# Mutating a minibinder against extracellular matrix protein 1

The target was extracellular matrix protein 1 from Cypriniformes, possibly a single domain of it.

Target sequence: MHLEPYFPPAKPSLENLNAICLHGNGRPRFPASSISSSHYGYFHRAGTAVNRVEVWFSECCQKGVTYGCQQIVCCAKQAWETALSLFCFEEYSAMTSAHECCEKQGEERWNCFERQAPNPTFQPLSGYRAPIVPLDMIFTWDPNTC

Starting binder sequence: MDKERLARELKEVLRDRIGMSEAEVYWRGNNLWLKYDGREEIILSLDFNVAVIRNFTEEEGRILADVFHSYGSFAVIVKQPQ

In silico complex, binder last:
Amino acid sequence: MHLEPYFPPAKPSLENLNAICLHGNGRPRFPASSISSSHYGYFHRAGTAVNRVEVWFSECCQKGVTYGCQQIVCCAKQAWETALSLFCFEEYSAMTSAHECCEKQGEERWNCFERQAPNPTFQPLSGYRAPIVPLDMIFTWDPNTC
Amino acid sequence: MDKERLARELKEVLRDRIGMSEAEVYWRGNNLWLKYDGREEIILSLDFNVAVIRNFTEEEGRILADVFHSYGSFAVIVKQPQ
Repeated sequence: MHLEPYFPPAKPSLENLNAICLHGNGRPRFPASSISSSHYGYFHRAGTAVNRVEVWFSECCQKGVTYGCQQIVCCAKQAWETALSLFCFEEYSAMTSAHECCEKQGEERWNCFERQAPNPTFQPLSGYRAPIVPLDMIFTWDPNTC
Repeated sequence: MDKERLARELKEVLRDRIGMSEAEVYWRGNNLWLKYDGREEIILSLDFNVAVIRNFTEEEGRILADVFHSYGSFAVIVKQPQ
């Protein structure tokens, strides 16, 4: 499974929200067993970011029973920002990081990731069924900033 | 953002609501550190706008996240105990 067609994850919007929520199980995951070598640290951190954002997108989408589409997009945007912020934090901590978007600040960083996203319509991979990838982290979003 | 007030409030919450009375919370540059039980780690990076707090239950994480969110629009991640 190649990482490049799926990292960085695309920025959530009203336009792609349906694809985010309906086709999440068709988008690839990168389990730790497939990328656990330390000399492949970039692929591990990028693949982990994809796993995290897909789990958190699913959690946001499940809130649709309680919240409307605007709030679900807001939740997904915060999940996207959280996954990429954590990716950059882990890149910096590895001391071997060179991802150019992490070297930018503020909105320039988000714009950099958005421009580089290869799958902005969140299209699924035909015939693929995502495995369950457990996370040891809890995503916390702030609905008051929506 | 009032960096010293955030550090002080986190220390108070860790002590009073979570029971970590020996916790030290302090800034080193743009990184907020937590020292407890002989270990220290970064819990907030201003450069990446992310808070990562480890070995807390979901309820404890919610308490701490509320504090972080009262000071800024940080991404807050809670890593639960193993």

All structures here were generated by a model, and the effects on binding were predicted from those structures rather than measured.

## Phe48Leu

The Phe48Leu mutant was predicted to bind less strongly than the starting design. Binder Phe48, in a loop, had nestled against the target's Cys88, Phe89, Tyr92 and Arg109, with a backbone hydrogen bond to Ser85. With leucine, the model could not place the binder reliably. A smaller, branched side chain may have been a poor substitute for a flat ring among aromatic neighbors.

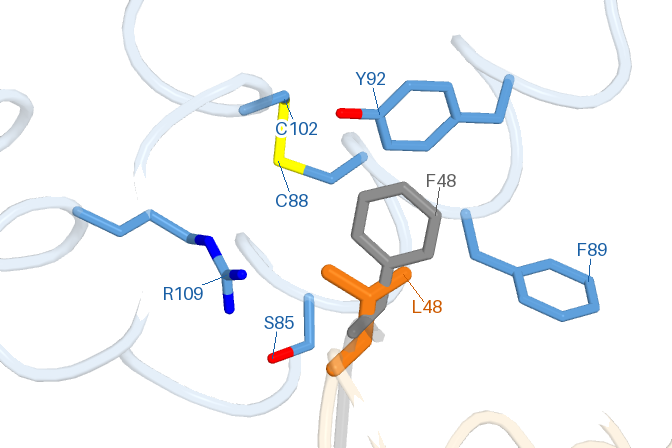
Phe48Leu, with the old side chain in gray, the new one in orange and target residues, including Phe89, Tyr92 and Arg109, in blue. Each close-up shows one of several predicted models, with close polar atoms joined by dashes; some don't hold up in repeat predictions, and the text doesn't count them.

## Phe48Gln

For Phe48Gln, predicted affinity declined from that of the starting design. Glutamine put a flexible, polar side chain where the ring had been, and again no dependable pose emerged. The starting sequence remained the working design.

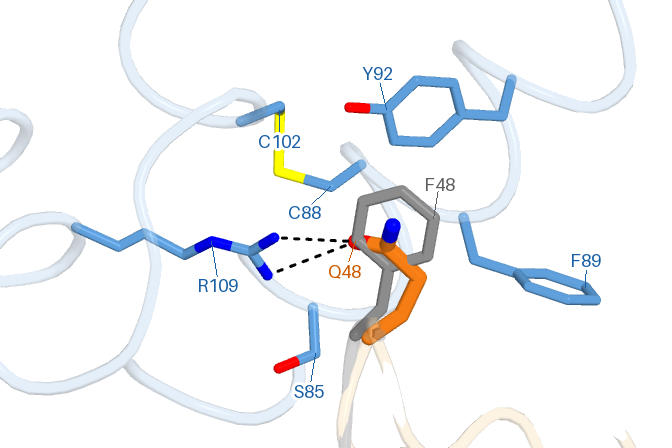
Phe48Gln near the target's Cys88, Phe89, Tyr92 and Arg109.

## Val67Phe

The Val67Phe mutant's modelled grip on the target was tighter than before, and it became the working design. Neither side chain at this position in the binder's second helix made steady contact with the target. Elsewhere, binder His69 gained a hydrogen bond to target Thr140, while binder Phe48 and Glu58 lost contact with target Arg109 and Ile138, respectively. The benefit was presumably indirect, perhaps through the way the helix sat in the binder.

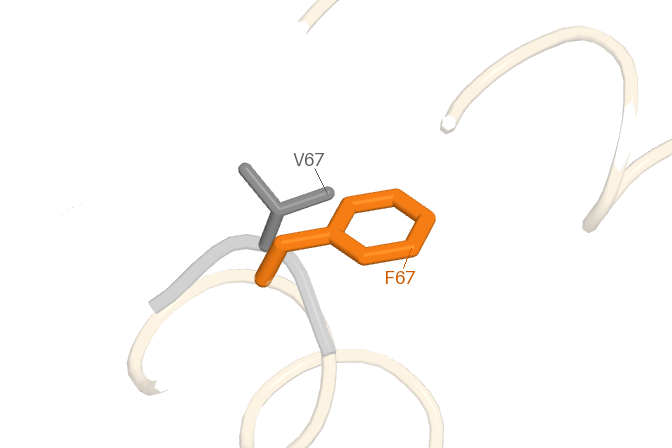
Val67Phe, with no target residue close enough to be drawn.

## Ile77Met

With Ile77Met, the binder was predicted to hold the target more loosely, so isoleucine stayed. Ile77, on the binder's fifth strand, lay against target Trp56, Thr82 and Met137. Methionine kept these contacts and also reached Leu86, but binder Val76 and His69 lost hydrogen bonds to target Thr140. Isoleucine's branched side chain favors a strand conformation, and may have steadied this segment better.

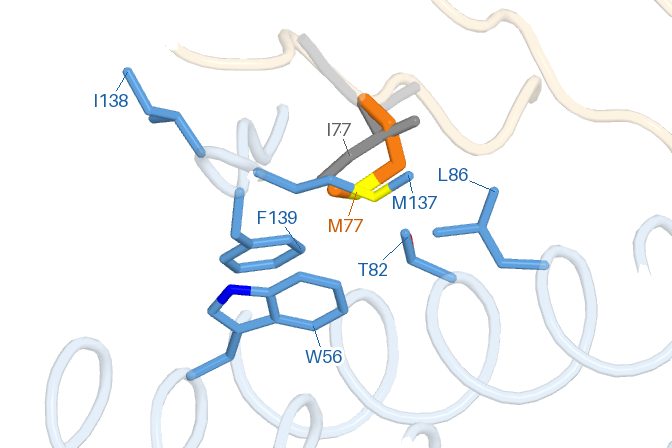
Ile77Met among the target's Trp56, Thr82, Leu86 and Met137.

## Ala75Glu

Given Ala75Glu, the model expected greatly diminished binding, and the mutation was dropped. Binder Ala75, also on the fifth strand, had rested against target Thr82, whereas the mutant had no trustworthy pose. A spot that suited a methyl group probably offered too little room or water for a carboxylate.

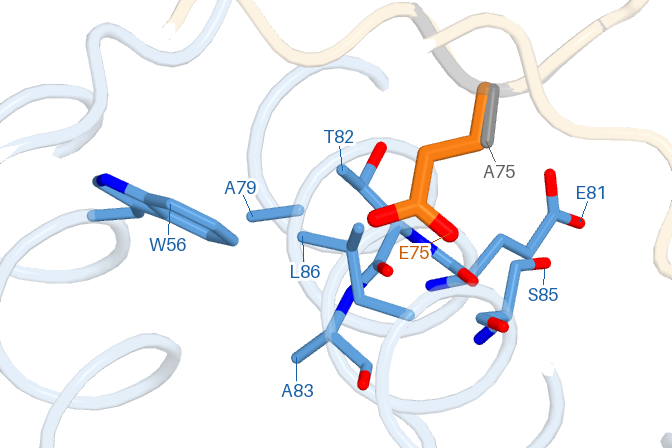
Ala75Glu laid onto the earlier design's pose, near the target's Trp56, Glu81, Thr82 and Leu86.

## Phe48Tyr

The Phe48Tyr mutant was predicted to bind about as strongly as the working design, which was left unchanged. Tyrosine preserved the backbone hydrogen bond to target Ser85 and the packing against Cys88, Phe89 and Tyr92. Binder Asn31 also gained a hydrogen bond to target Tyr92, without evident benefit. The ring seemed to do the work, with the added hydroxyl simply tolerated.

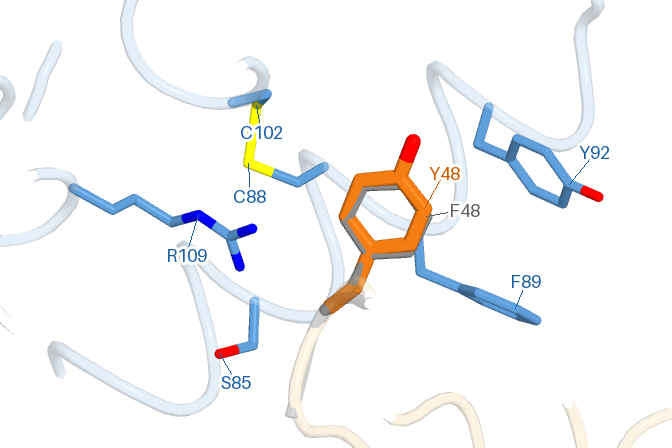
Phe48Tyr beside the target's Ser85, Cys88, Phe89 and Tyr92.

## Ala65Leu

Computed affinity fell with Ala65Leu, and alanine was kept. At this site in the binder's second helix, both side chains only grazed target Thr140. Meanwhile, backbone hydrogen bonds were lost between binder Val76 and target Thr140, and between binder Gln80 and target Asp136. Leucine's nonpolar bulk may have disturbed the nearby strand pairing while adding no useful contact.

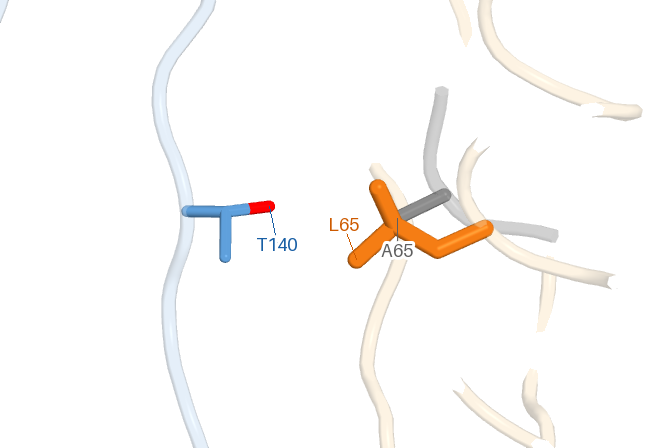
Ala65Leu next to the target's Thr140.

## Phe48Lys

Phe48Lys loosened the predicted grip and was not carried forward. Lysine still touched target Cys88 and Phe89 and made a backbone hydrogen bond to Arg109, but it lost the Tyr92 contact and the bond to Ser85. Its slim chain probably covered this surface less well than a ring, and its positive charge was an unpromising neighbor for the arginine.

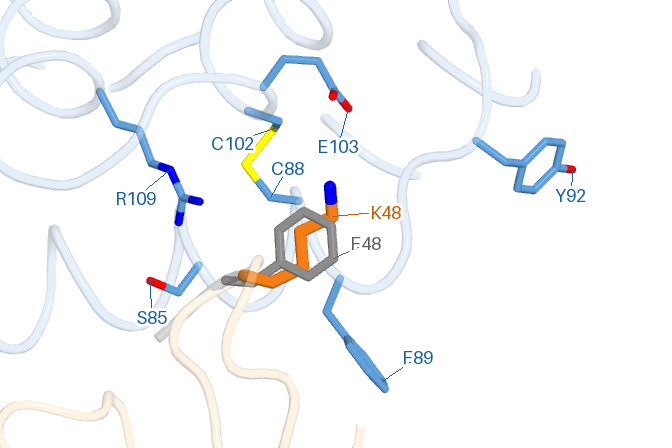
Phe48Lys near the target's Cys88, Phe89, Tyr92 and Arg109.

## Phe48Asp

The Phe48Asp mutant bound more loosely in the prediction, so phenylalanine stayed. Aspartate retained the backbone bond to target Ser85 and the contacts with Cys88 and Phe89, and it formed a salt bridge with Arg109. It no longer reached Tyr92, however. The charge pair apparently could not make up for the lost aromatic packing.

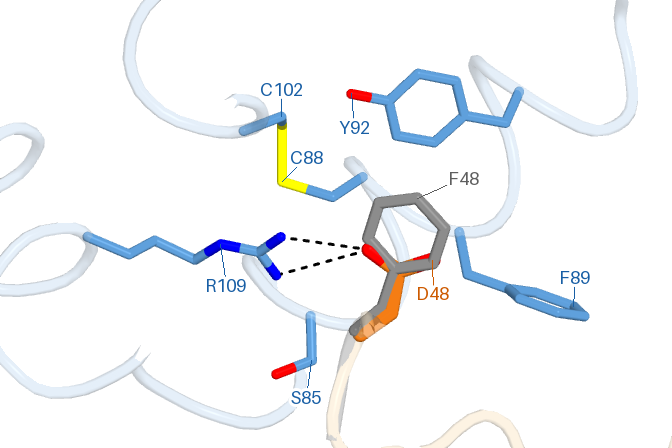
Phe48Asp near the target's Ser85, Phe89, Tyr92 and Arg109.

## Phe48Glu

With Phe48Glu, the model expected much weaker binding, and the working design stood. The ring's contacts with target Cys88, Phe89 and Tyr92 gave way to an uncertain pose. Charge of either sign seemed ill suited here, although the contacts did not explain why glutamate fared worse than aspartate.

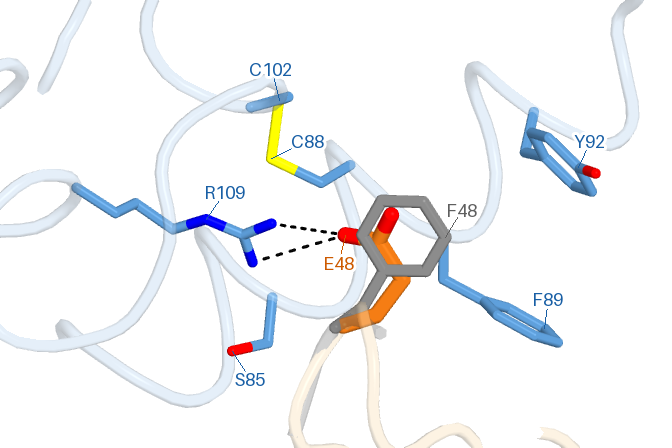
Phe48Glu with the target's Cys88, Phe89, Tyr92 and Arg109.

## Phe48Gln alongside Phe67

Tried on the binder carrying Phe67, Phe48Gln was predicted to bind less strongly than the working design and was set aside. This time a pose emerged. Glutamine kept the contacts with target Ser85, Cys88, Phe89 and Tyr92 and added a hydrogen bond to Arg109, while binder Lys79 lost touch with target Met137. Reaching the same neighbors did not guarantee packing as well as a ring.

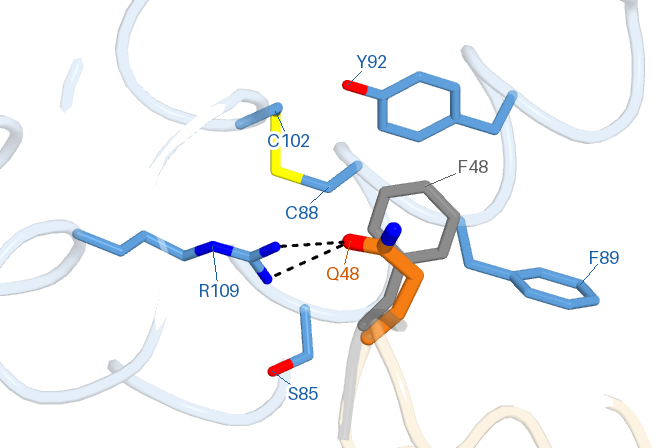
Phe48Gln among the target's Ser85, Phe89, Tyr92 and Arg109.

## Lys79Asn

Predicted affinity declined with Lys79Asn, and lysine was retained. Binder Lys79, in the loop after the fifth strand, had leaned on target Met137. The shorter asparagine only brushed Met137 and Asp136. It lacked both lysine's long hydrocarbon stem and a positive charge to complement the aspartate, and either could have mattered.

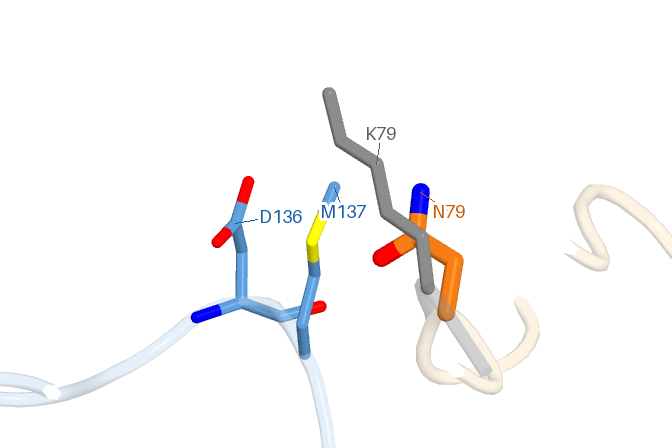
Lys79Asn beside the target's Asp136 and Met137.

## Phe56Met

Phe56Met tightened the modelled grip and joined Phe67 in the working design. Neither the old nor the new side chain at this binder loop position touched the target consistently. Elsewhere, binder His69 exchanged its hydrogen bond to target Thr140 for a packing contact. These contacts did not explain the gain, which may have arisen within the binder's own fold.

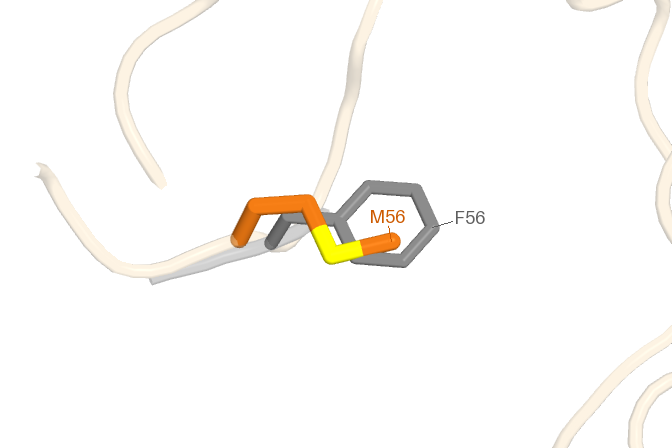
Phe56Met, with no target residue near enough to appear.

## Ala75Glu alongside Met56 and Phe67

Given Ala75Glu on this newer background, the model expected far poorer binding, and alanine stayed. Binder Ala75 had still been in contact with target Thr82, and glutamate again left the binder without a reliable placement. The repeat supported the idea that this snug site could not accommodate a larger, charged residue.

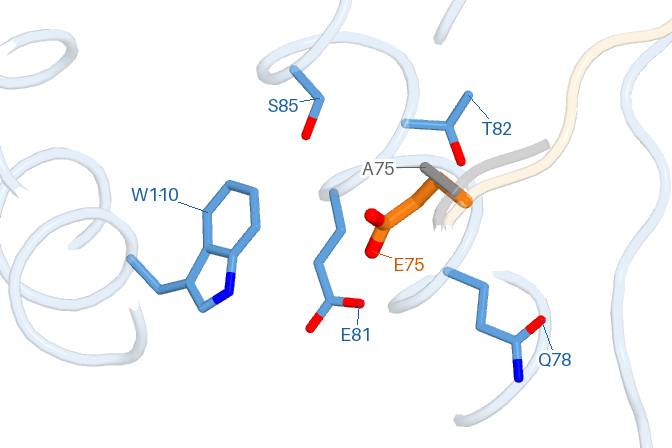
Ala75Glu near the target's Gln78, Glu81, Thr82 and Ser85.

## Lys79Glu

The Lys79Glu mutant was predicted to bind less strongly than the working design and was not kept. Glutamate maintained the contact with target Met137. Binder Val52 gained contact with target Phe89, but binder Val76 lost its backbone pairing with target Thr140. Since asparagine and glutamate both removed a positive charge near target Asp136, electrostatics offered a plausible shared explanation.

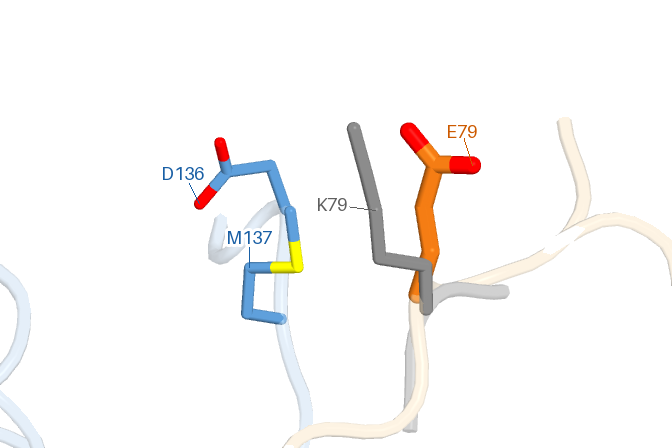
Lys79Glu beside the target's Asp136 and Met137.

## Phe74His

Phe74His brought a large improvement in predicted affinity and entered the working design. Phe74, on the binder's fifth strand, had made no lasting target contact. Histidine settled against target Glu81 and Thr82 and hydrogen-bonded to Glu81, something its ring nitrogens allow and a phenyl ring cannot offer.

The effects spread further. Binder Phe48, Val50 and Val52 gained packing against target Arg109, Ser85 and Phe89, respectively. Binder Ala75 left target Thr82, and binder Val76 lost its backbone bonds to target Thr140. The strand appeared to have slid along the target, so the gain may have reflected a reseated interface as well as the new hydrogen bond.

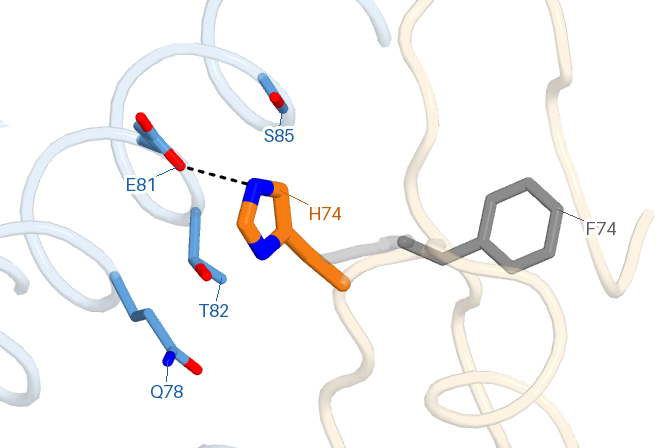
Phe74His with the target's Gln78, Glu81, Thr82 and Ser85.

## Ala65Gln

The Ala65Gln mutant's predicted grip was neither noticeably tighter nor looser, and alanine remained. Binder Ala65 now lay against target Thr140. Glutamine hydrogen-bonded to that residue and to the backbone of Ile138, but binder His69 lost its hold on target Thr140 and Trp141. Gains and losses apparently cancelled. As with leucine earlier, a larger side chain here came at the expense of other contacts.

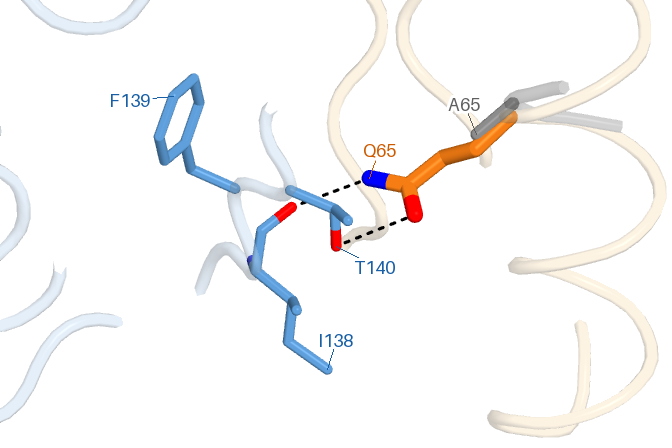
Ala65Gln near the target's Ile138, Phe139 and Thr140.

## Ile42Lys

With Ile42Lys, the binder was predicted to bind much like the working design, which kept isoleucine. Both side chains, on the binder's third strand, touched target Phe89. Lysine's hydrocarbon stem could probably stand in for isoleucine while its charged tip stayed in water.

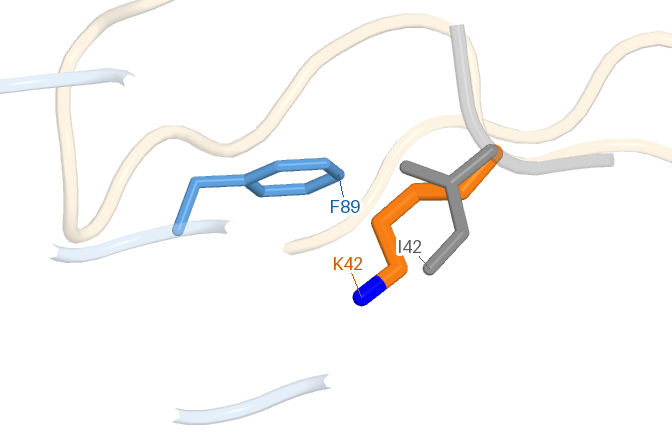
Ile42Lys against the target's Phe89.

## Phe48Gln alongside Met56, Phe67 and His74

Given Phe48Gln on the binder carrying His74, the model expected essentially unaltered binding, and phenylalanine was kept. Glutamine preserved the contacts with target Ser85, Cys88, Phe89 and Tyr92, and replaced packing against Arg109 with a hydrogen bond. The same mutation had been unfavorable on earlier backgrounds, so a better anchored interface may have depended less on this ring.

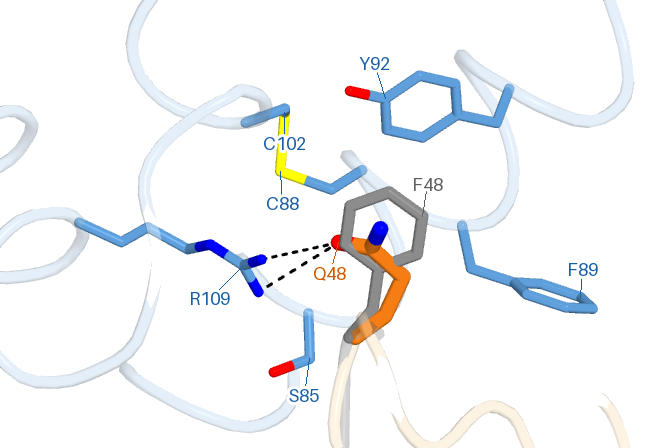
Phe48Gln surrounded by the target's Ser85, Cys88, Phe89, Tyr92 and Arg109.

## What the predictions favored

The best design carried Phe56Met, Val67Phe and Phe74His. It had a confidently modelled interface and was predicted to bind far better than the starting design.

Final binder sequence: MDKERLARELKEVLRDRIGMSEAEVYWRGNNLWLKYDGREEIILSLDFNVAVIRNMTEEEGRILADFFHSYGSHAVIVKQPQ

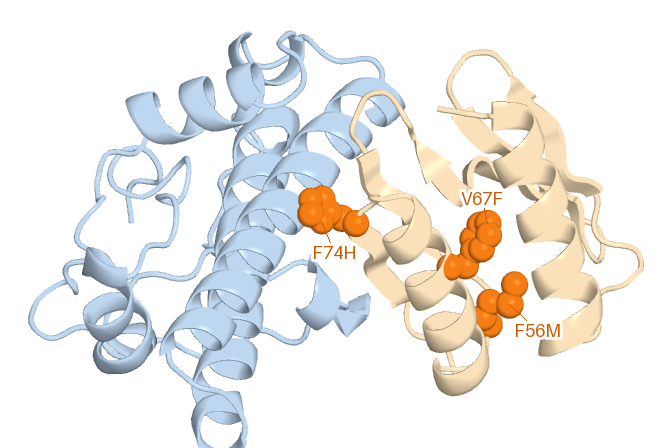
The final complex, with the target in pale blue, the binder in pale orange and the side chains that differ from the start as orange spheres.

On the target's helical surface, the predictions favored an aromatic ring at binder position 48, facing Cys88, Phe89, Tyr92 and Arg109. Phenylalanine and tyrosine both served, while glutamine kept pace only once His74 was present. Binder Ile42, Ser45 and Val52 also met target Phe89, with lysine tolerated at 42, and binder Val50 covered target Ser85 and Leu86. At binder position 74, histidine was strongly favored over phenylalanine, offering a hydrogen bond to target Glu81.

The other main anchor was backbone pairing along target Asp136 to Thr140. Binder Ile77 and Lys79 ended up pairing with target Ile138 and Asp136, roles first held by binder Val78 and Gln80, and binder Val76 took over the hydrophobic patch of target Trp56, Leu86 and Met137. This arrangement suited branched, nonpolar strand residues, supported by binder His69 against target Thr140 to Asp142. Alanine sufficed at binder position 65, and Met56 and Phe67 were favored despite making no steady target contact.

The predictions argued against leucine or a charged residue at binder position 48, leucine at 65, methionine at 77, asparagine or glutamate in place of Lys79, and especially glutamate at 48 or 75. All of these were tried before His74 was introduced, so the preferences along the shifted strand are the least certain to carry over.